# Exploring substitutions in a minibinder for a DUF1266 protein

The target is a DUF1266 domain-containing protein from Paenibacillus radicis.

Target sequence: MIIQRLWDLSLSMTAAYGSSKDIEGLCSVKDLWKRVGSTEFQLTPQLLYGMPVYNRLEQAGVKEEVEIYLRSSFQVHNAANLHEKLESLLIGSEYVLRFIEMRKTISAMPYRERVRKLQAMKDDEQEAALYEIVMQYDLALPEAGILAFDIATYVSLCRLGAFMGFIEETDVYKRLEQSTSLARQHFSSFEQYALSSAVGVLFSNGNVNKEEVLNNYYSSLHHPYSYWRHLEWAQ

Starting minibinder sequence: GYRDLRRRYRFILRAYDRFFESGDLEFPRLVESGALEDLRRSFLESDDDSDRVQRLARRFNFWYPFFTQAYRRYRRR

Backbone model:
């Protein structure tokens, strides 16, 4: 149960709330993997939220930041908004759906037509950049494309929602059964999942630093503190 | 130090919040004046390696691409 819950939570490791160094601070607990076999070990709220213990001043600041993030990025102000957003992510975000549509368009074209399409889009630099991402990663991604971006977001929102008091801990773990099921249905490894999520970050925000996104991808797979160093995809 | 970095960060973040919620123009002005990049430089040049400054820097680094994206979208209008 505890290992499975940590597995379920780990699917947010590539989410936007944190760089690779924030993952170390948010998801790493000293001696966690030595302790999870102990009968005394219990999942703490800090492990659920993916957050360290903050002093009172920091706690207030982090709560304000999470509130602003939920409002500005997801239009989530309360428990009802959270539940609506979580349900919409299970259906598919506009980014995941658009990626799949663009991928279908590109896969129907021989190379010369793809080049010609990009050239014809000189006046729409934003859309051209999205097609370039799709072209670059098409062969490396499974049929689900960037679905892991939505799954990571879903898990992150569950954790942040619990931190804000919008959803109860037991309901979080129940919901995470759905995200885990979806992830295992569409991906066969942490590497495949992490790439899907990383490409989703690039696709959803043209202003991110690509090198930082790729470093986070690498860290999620290889950093000694990564949960995935201690977990198996197949369970 | 920590208190100055925290105050400048929270000021920009709250201006971002008002810009998103009501269109208040303080946030674009803070970007145009260089306050955002000055703060970014201050975090990079800080030699305070205390845990609280490092955590604050990570929180700022999370927000930085959202700040730049919001400003770029504003300029395109």
């Amino acid at each position: 149960m505890i290992i499975q819950r940590l597995w379920d939570l780990s699917l947010s490791m590539t989410a936007a709330y944190g760089s690779s160094k924030d993952i170390e601070g948010l998801c790493s607990v000293k001696d966690l993997w030595k302790r999870v076999g102990s009968t005394e070990f219990q999942l703490t709220p800090q492990l659920l939220y993916g957050m360290p213990v903050y002093n009172r001043l920091e706690q207030a600041g982090v709560k304000e930041e999470v509130e602003i993030y939920l409002r500005s990025s997801f239009q989530v102000h309360n428990a009802a908004n959270l539940h609506e957003k979580l349900e919409s992510l299970l259906i598919g975000s506009e980014y995941v759906l658009r990626f799949i549509e663009m991928r279908k368009t590109i896969s129907a074209m021989p190379y010369r037509e793809r080049v010609r399409k990009l050239q014809a889009m000189k006046d729409d630099e934003q859309e051209a950049a999205l097609y370039e991402i799709v072209m670059q990663y098409d062969l490396a991604l499974p049929e689900a494309g960037i679905l892991a971006f939505d799954i990571a977001t879903y898990v992150s929102l569950c954790r942040l929602g619990a931190f804000m008091g919008f959803i109860e801990e037991t309901d979080v773990y129940k919901r995470l059964e759905q995200s885990t099921s979806l992830a295992r249905q569409h991906f066969s490894s942490f590497e495949q999942y992490a790439l899907s999520s990383a490409v989703g970050v690039l696709f959803s925000n043209g202003n991110v630093n690509k090198e930082e996104v790729l470093n986070n991808y690498y860290s999620s797979l290889h950093h000694p503190y990564s949960y995935w160093r201690h977990l198996e995809w197949a369970q | 130090g920590y208190r100055d970095l925290r105050r400048r960060y929270r000021f920009i973040l709250r201006a971002y919040d008002r810009f998103f919620e009501s269109g208040d123009l303080e946030f674009p002005r803070l970007v145009e004046s260089g306050a955002l990049e000055d703060l970014r430089r201050s975090f990079l040049e800080s030699d305070d390696d205390s845990d609280r400054v490092q955590r604050l820097a990570r929180r700022f680094n999370f927000w930085y691409p959202f700040f730049t994206q919001a400003y770029r979208r504003y300029r395109r209008r």

Every structure and every effect on binding below is a computational judgment drawn from a predicted model of the interface, not a measurement.

## 1. What does L13→N/D17→Q do?

In binder helix 1, L13 rests against target E65 and I68, while D17 touches I68 and forms a salt bridge with target R71. Both become neutral amides.

Result: The pair is predicted to be severely damaging, and the starting design remains the parent. The candidate cannot be placed reliably on the target. Lost hydrophobic contact, a lost charge pair or both could be responsible.

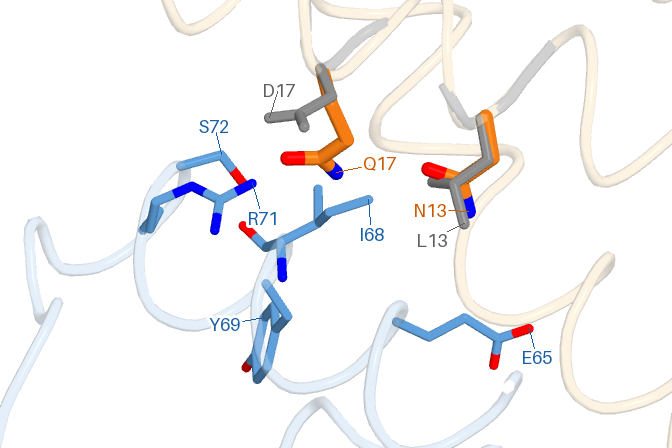
L13→N/D17→Q overlaid on the parent's pose, with old side chains gray, new ones orange, and target residues including E65, I68 and R71 blue. Each close-up shows one of several predicted models, with close polar atoms joined by dashes; the description keeps to bonds found in a majority of the models.

## 2. How does L13→I/R14→G fare?

Binder L13, beside target E65 and I68, becomes its isomer isoleucine. Its neighbor R14, which pairs with target E64, becomes glycine.

Result: This too is predicted to be highly damaging, and no dependable pose emerges. Glycine and the beta-branched isoleucine both favor helices less than the residues they replace, so helix 1 may suffer along with its contacts.

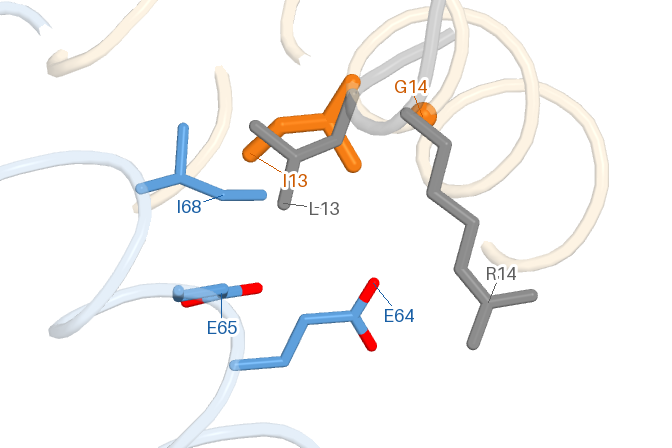
L13→I/R14→G beside target E64, E65 and I68.

## 3. What happens with L13→K/R59→T?

Lysine replaces the binder leucine that meets target E65 and I68. In binder helix 4, threonine replaces R59, which lies against target V62 and forms a salt bridge with E65.

Result: The prediction is strongly damaging, with no trustworthy placement. Although lysine could in principle pair with target E65, it apparently cannot make up for the leucine and arginine removed.

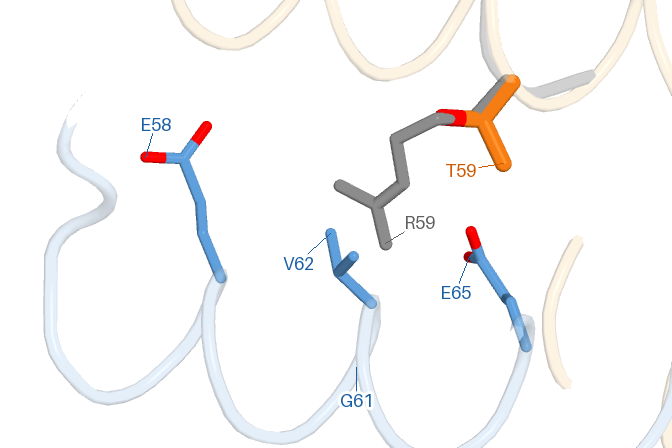
R59→T overlaid on the parent's pose, near target V62 and E65.

## 4. What comes of Q69→N/R72→N?

Farther along helix 4, binder Q69 hydrogen-bonds to target N205, and binder R72 grazes N207 in the same target loop.

Result: This candidate is predicted to be advantageous and becomes the parent. Binder N69 only brushes target N205 and N207, and N72 makes no lasting contact, so the contacts do not explain the gain.

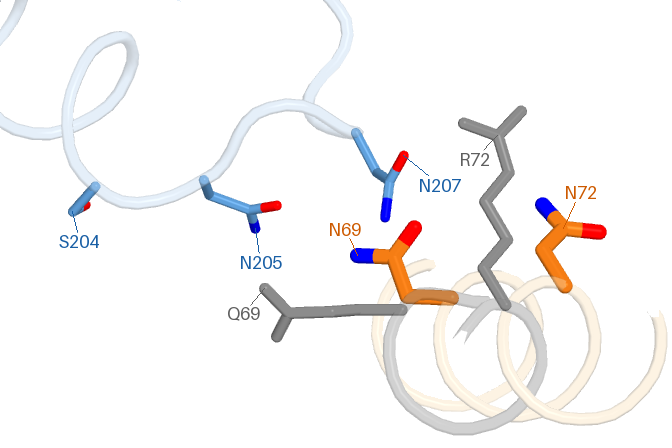
Q69→N/R72→N beside target S204, N205 and N207.

## 5. Does Y2→I/F62→D change the picture?

Binder Y2 only skims target E58. Binder F62, in helix 4, nestles against target A16, Y17 and Y69.

Result: The substitutions are predicted to be severely damaging, leaving the pose uncertain. Aspartate is the likelier cause, since a small charged group is a poor match for a patch of methyl and aromatic side chains.

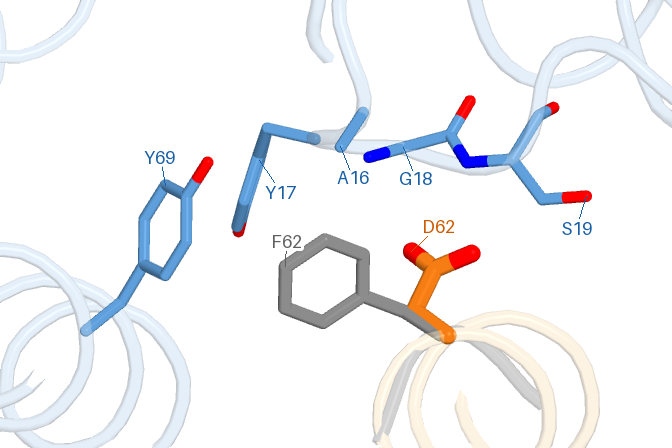
F62→D overlaid on the parent's pose, near target A16, Y17 and Y69.

## 6. What is the effect of F20→P/R59→Y?

Binder F20, in helix 1, covers target S72. Binder R59 lies along target V62 and E65, pairing with the latter's charge.

Result: A highly damaging effect is predicted, and the binder finds no reliable position. Proline can disrupt a helix and tyrosine cannot form the salt bridge, so either may contribute.

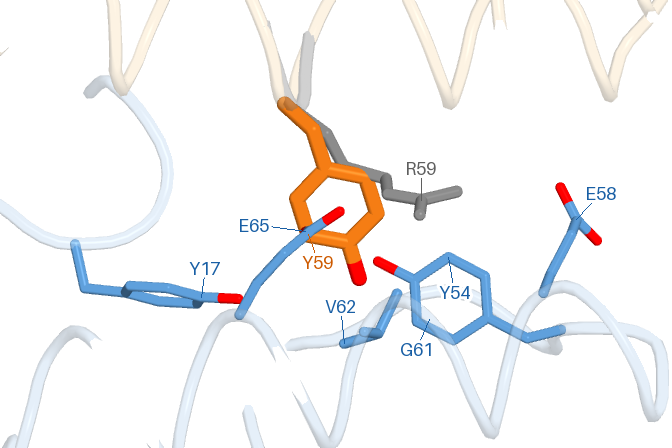
R59→Y overlaid on the parent's pose, near target Y54, V62 and E65.

## 7. How does R14→E/F62→W compare with the parent?

This reverses the charge of binder R14, the partner of target E64. It also enlarges the ring of binder F62, which sits against target A16, Y17 and Y69.

Result: The combination is predicted to be damaging. Binder E14 now puts a negative charge near target E64, and W62 retains only target Y69. Repulsion and a poorly fitting ring are both plausible causes.

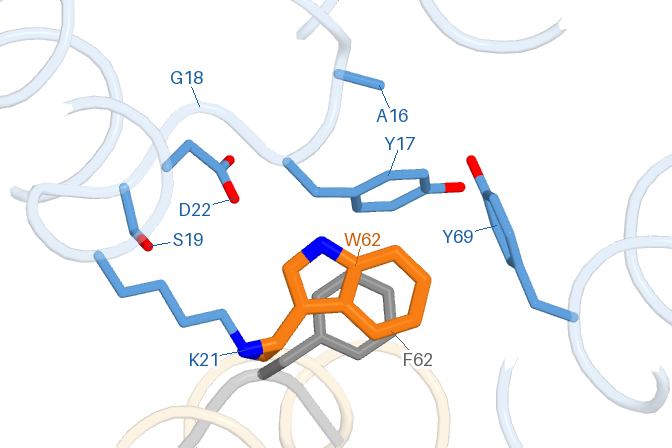
F62→W with target A16, Y17, D22 and Y69.

## 8. What follows from R59→K/F66→H?

Binder R59, which contacts target V62 and E65, becomes another positive residue. Binder F66, resting on target Y69, takes a smaller, more polar ring.

Result: These changes are predicted to be damaging. K59 keeps the salt bridge to target E65 but loses V62, and H66 hardly reaches target Y69 and S73. Binder Y16 gains target S72, but binder R55 loses target Y54 and E58, and binder W63 loses E65. Keeping the charge seems insufficient when the surrounding packing loosens.

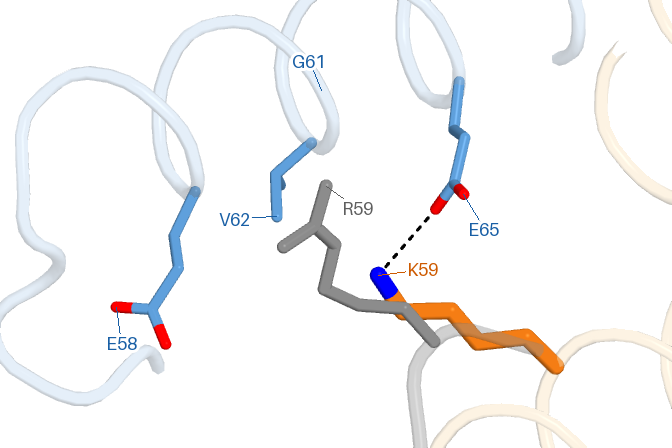
R59→K with target E58, V62 and E65.

## 9. What does F20→L/R59→E do?

Leucine replaces the binder ring over target S72. Glutamate replaces the binder arginine that touches target V62 and pairs with E65.

Result: The candidate is predicted to be severely damaging and has no credible pose. An acid facing target E65 would probably be repelled, though the leucine may share the blame.

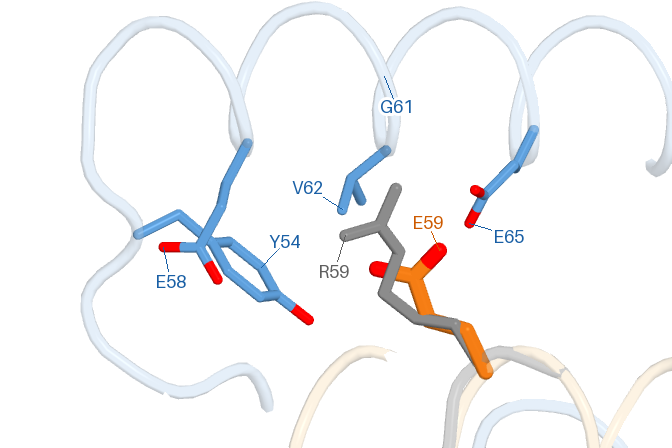
R59→E overlaid on the parent's pose, near target E58, V62 and E65.

## 10. How does L13→I/Y16→H/F62→Y play out?

Binder L13 and Y16 both lean on target I68, with L13 also meeting E65. Binder F62, against target A16, Y17 and Y69, gains a hydroxyl.

Result: Together they are predicted to be strongly damaging, and the binding mode is unresolved. Altered shape and added polarity may disturb both hydrophobic patches, but the individual effects cannot be separated.

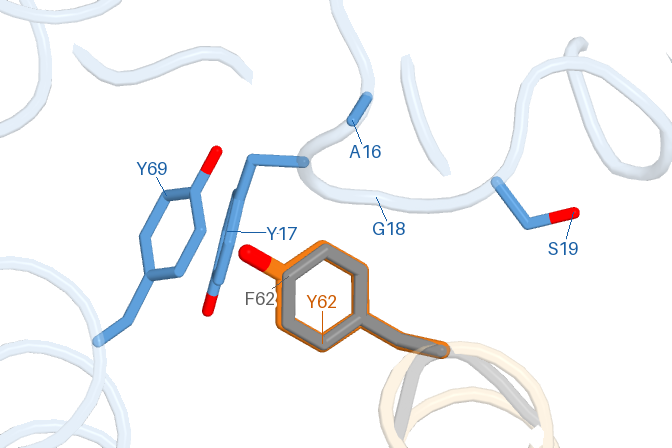
F62→Y overlaid on the parent's pose, near target A16, Y17 and Y69.

## 11. What happens with Y2→H/R55→M?

Binder Y2 has a glancing contact with target E58. Binder R55, in helix 4, forms a salt bridge with that glutamate and lies across target P52 and Y54.

Result: The predicted effect is damaging. H2 has no persistent contact, and M55 keeps only target Y54. Methionine resembles arginine's nonpolar stem but lacks its charged tip, which suggests that the pairing with E58 matters.

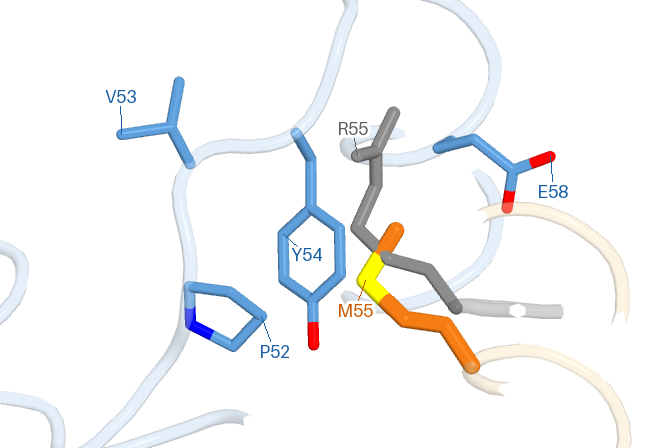
R55→M with target P52, Y54 and E58.

## 12. What comes of E21→R/R52→I/N72→R?

Binder E21, in helix 1, forms a salt bridge with target R71. In helix 4, R52 just reaches target E58, while N72 has no regular partner.

Result: The trio is predicted to be advantageous and is carried forward. I52 settles against target E58, and the restored R72 against target N207. Binder R21 lies against target R71 despite their like charges. The added packing may outweigh that repulsion, though no single substitution can be credited.

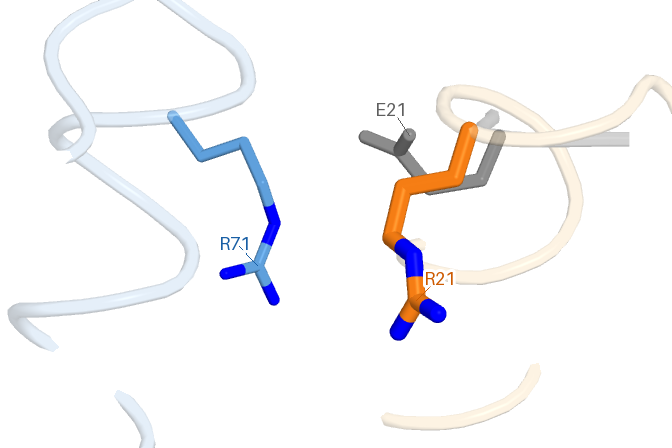
E21→R beside target R71.

## 13. How does R14→L/F66→M/R72→W fare?

Binder R14 pairs with target E64, F66 contacts target Y69, and R72 contacts target N207. All three replacements are hydrophobic.

Result: The set is predicted to be tolerated, and the parent stays. L14 scarcely meets target E64, M66 keeps target Y69, and W72 spreads over target Q126, G206 and N207.

The pose shifts, adding a hydrogen bond from binder Y16 to target S72 and a salt bridge from binder R40 to target E212. Binder R21, F62 and W63 lose their packing against target R71, Y69 and I68, respectively. Gains and losses may roughly cancel.

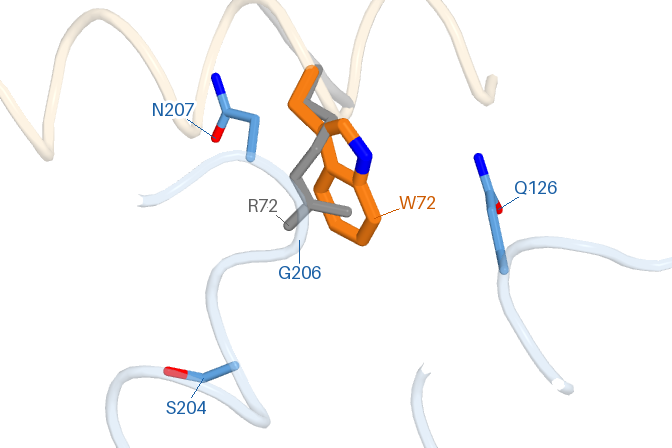
R72→W near target Q126, G206 and N207, with the parent overlaid on the candidate's pose.

## 14. What is the effect of R58→D/R72→L?

Two arginines leave binder helix 4: R58, which forms a salt bridge with target D22, and R72, which rests on target N207.

Result: Both together are predicted to be tolerated, with no gain to carry forward. Binder D58 sits near the like-charged target E24, and L72 makes no stable contact. These contacts look less favorable, so they leave the unchanged outcome unexplained.

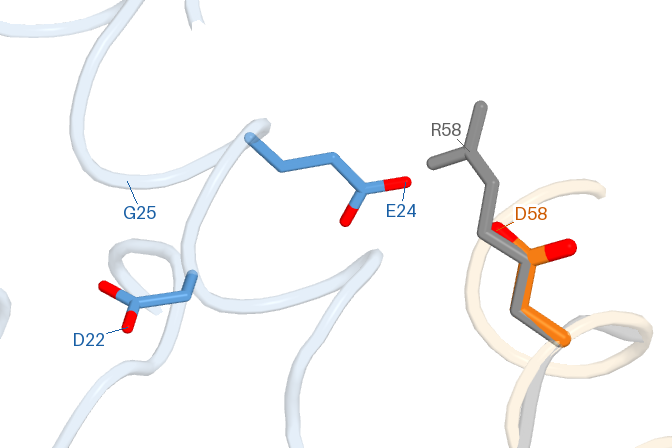
R58→D with target D22, E24 and G25.

## 15. What does F62→I/N69→Q do?

Binder F62, against target A16, Y17 and Y69, trades its ring for a branched side chain. Binder N69, lightly touching target N205 and N207, returns to glutamine.

Result: The pair is predicted to be advantageous, giving a new parent. I62 contacts target Y17 and D22, while binder F66 picks up target A16. Q69 hydrogen-bonds to target N205 and lies against N207 and V208. A compact hydrophobe may let helix 4 settle so that glutamine fits the loop more closely, but neither substitution is tested alone.

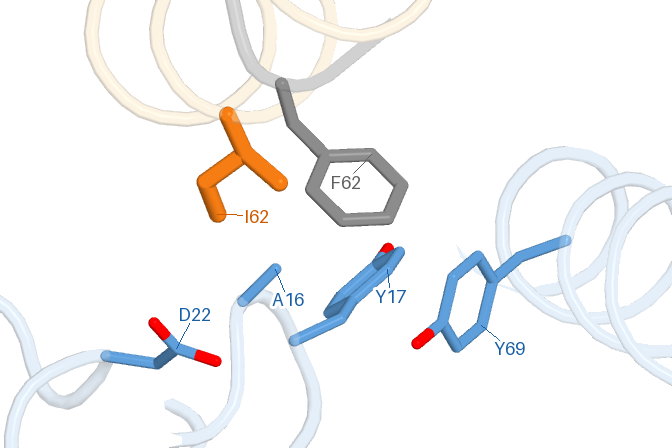
F62→I with target A16, Y17, D22 and Y69.

## 16. How does R10→N/F20→H compare with the parent?

In the parent's helix 1, R10 makes only a faint contact with target E64, and F20 covers target S72.

Result: This candidate is predicted to be tolerated, and the parent is kept. N10 has no consistent partner, while H20 still covers S72. Binder R10 appears dispensable, and histidine's flat ring may stand in for phenylalanine beside a small polar residue.

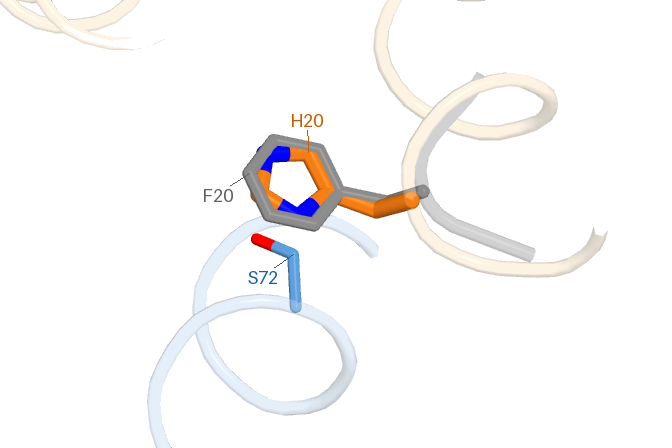
F20→H beside target S72.

## 17. What follows from F20→Y/R21→I?

Binder F20, over target S72, gains a hydroxyl. Its neighbor R21, alongside target R71, becomes isoleucine.

Result: The change is predicted to be highly damaging, with no convincing pose, even though it removes a like-charge pairing. Tyrosine may be too long here, or isoleucine may suit this stretch of helix poorly, but there are no reliable contacts to settle the matter.

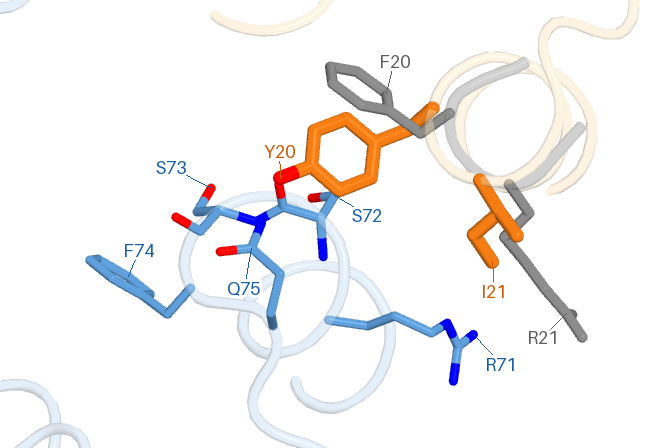
F20→Y/R21→I overlaid on the parent's pose, near target R71, S72 and Q75.

## 18. What happens with Y9→H/F66→L?

Binder Y9, in helix 1, lies against target E65 and hydrogen-bonds to it. Binder F66 spans target A16 and Y69.

Result: The substitutions are predicted to be severely damaging. H9 only grazes E65, and L66 keeps Y69 but loses A16. The pose shifts, costing binder Q69 its packing against target N207 and V208, and binder R72 its hydrogen bond to the N207 backbone. The shorter side chains may fail to hold the helices in place.

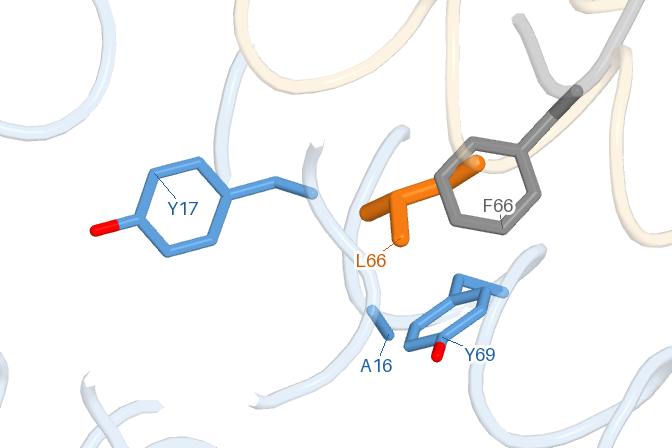
F66→L with target A16, Y17 and Y69.

## The final design

Candidate 15 is the best overall, with a confidently modelled interface and far better predicted binding than the start. Binder positions 69 and 72 have returned to their original residues, so the net change is E21→R/R52→I/F62→I.

Final sequence: GYRDLRRRYRFILRAYDRFFRSGDLEFPRLVESGALEDLRRSFLESDDDSDIVQRLARRFNIWYPFFTQAYRRYRRR

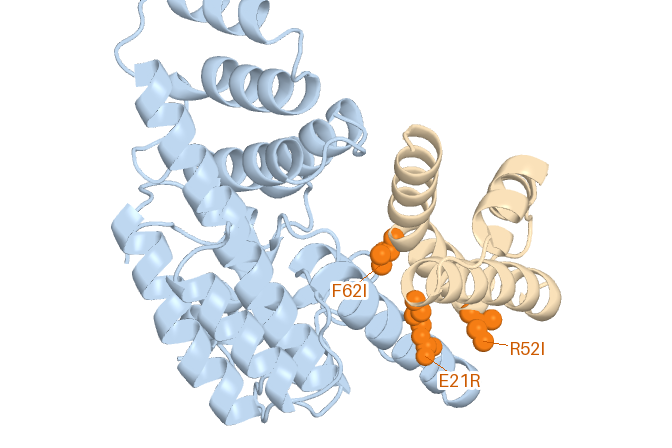
The whole final complex, with the target pale blue, the binder pale orange, and side chains that differ from the start as orange spheres.

## What this target wants from a binder

The predictions favor a hydrophobic center on binder helices 1 and 4, bordered by partners for the target's charged residues. Every candidate combines substitutions, so preferences at single positions are inferences.

In the center, binder L13, Y16 and W63 surround target I68, while I62, W63 and F66 cover the patch formed by target A16, Y17 and Y69. Position 62 seems to suit a nonpolar side chain of moderate size, as aspartate, tyrosine and tryptophan appear only in candidates predicted to be damaging. Position 66 favors phenylalanine or methionine over histidine or leucine, and position 20 accepts phenylalanine or histidine.

Around that center, the predictions favor binder Y9 and R59 facing target E65, binder R55 and I52 at target E58, and binder D17 opposite target R71. Binder Q69, R72 and R76 add hydrogen bonds to the target loop from N205 to N207. Binder positions 10, 14, 58 and 72 look more forgiving, since each loses its arginine in a tolerated candidate.

The changes to avoid in the binder, as far as the predictions go, are replacing L13 or R59, shortening Y9, removing the charge of R55, placing an acid opposite target E64 or E65, and putting glycine or proline in the contact face of helix 1.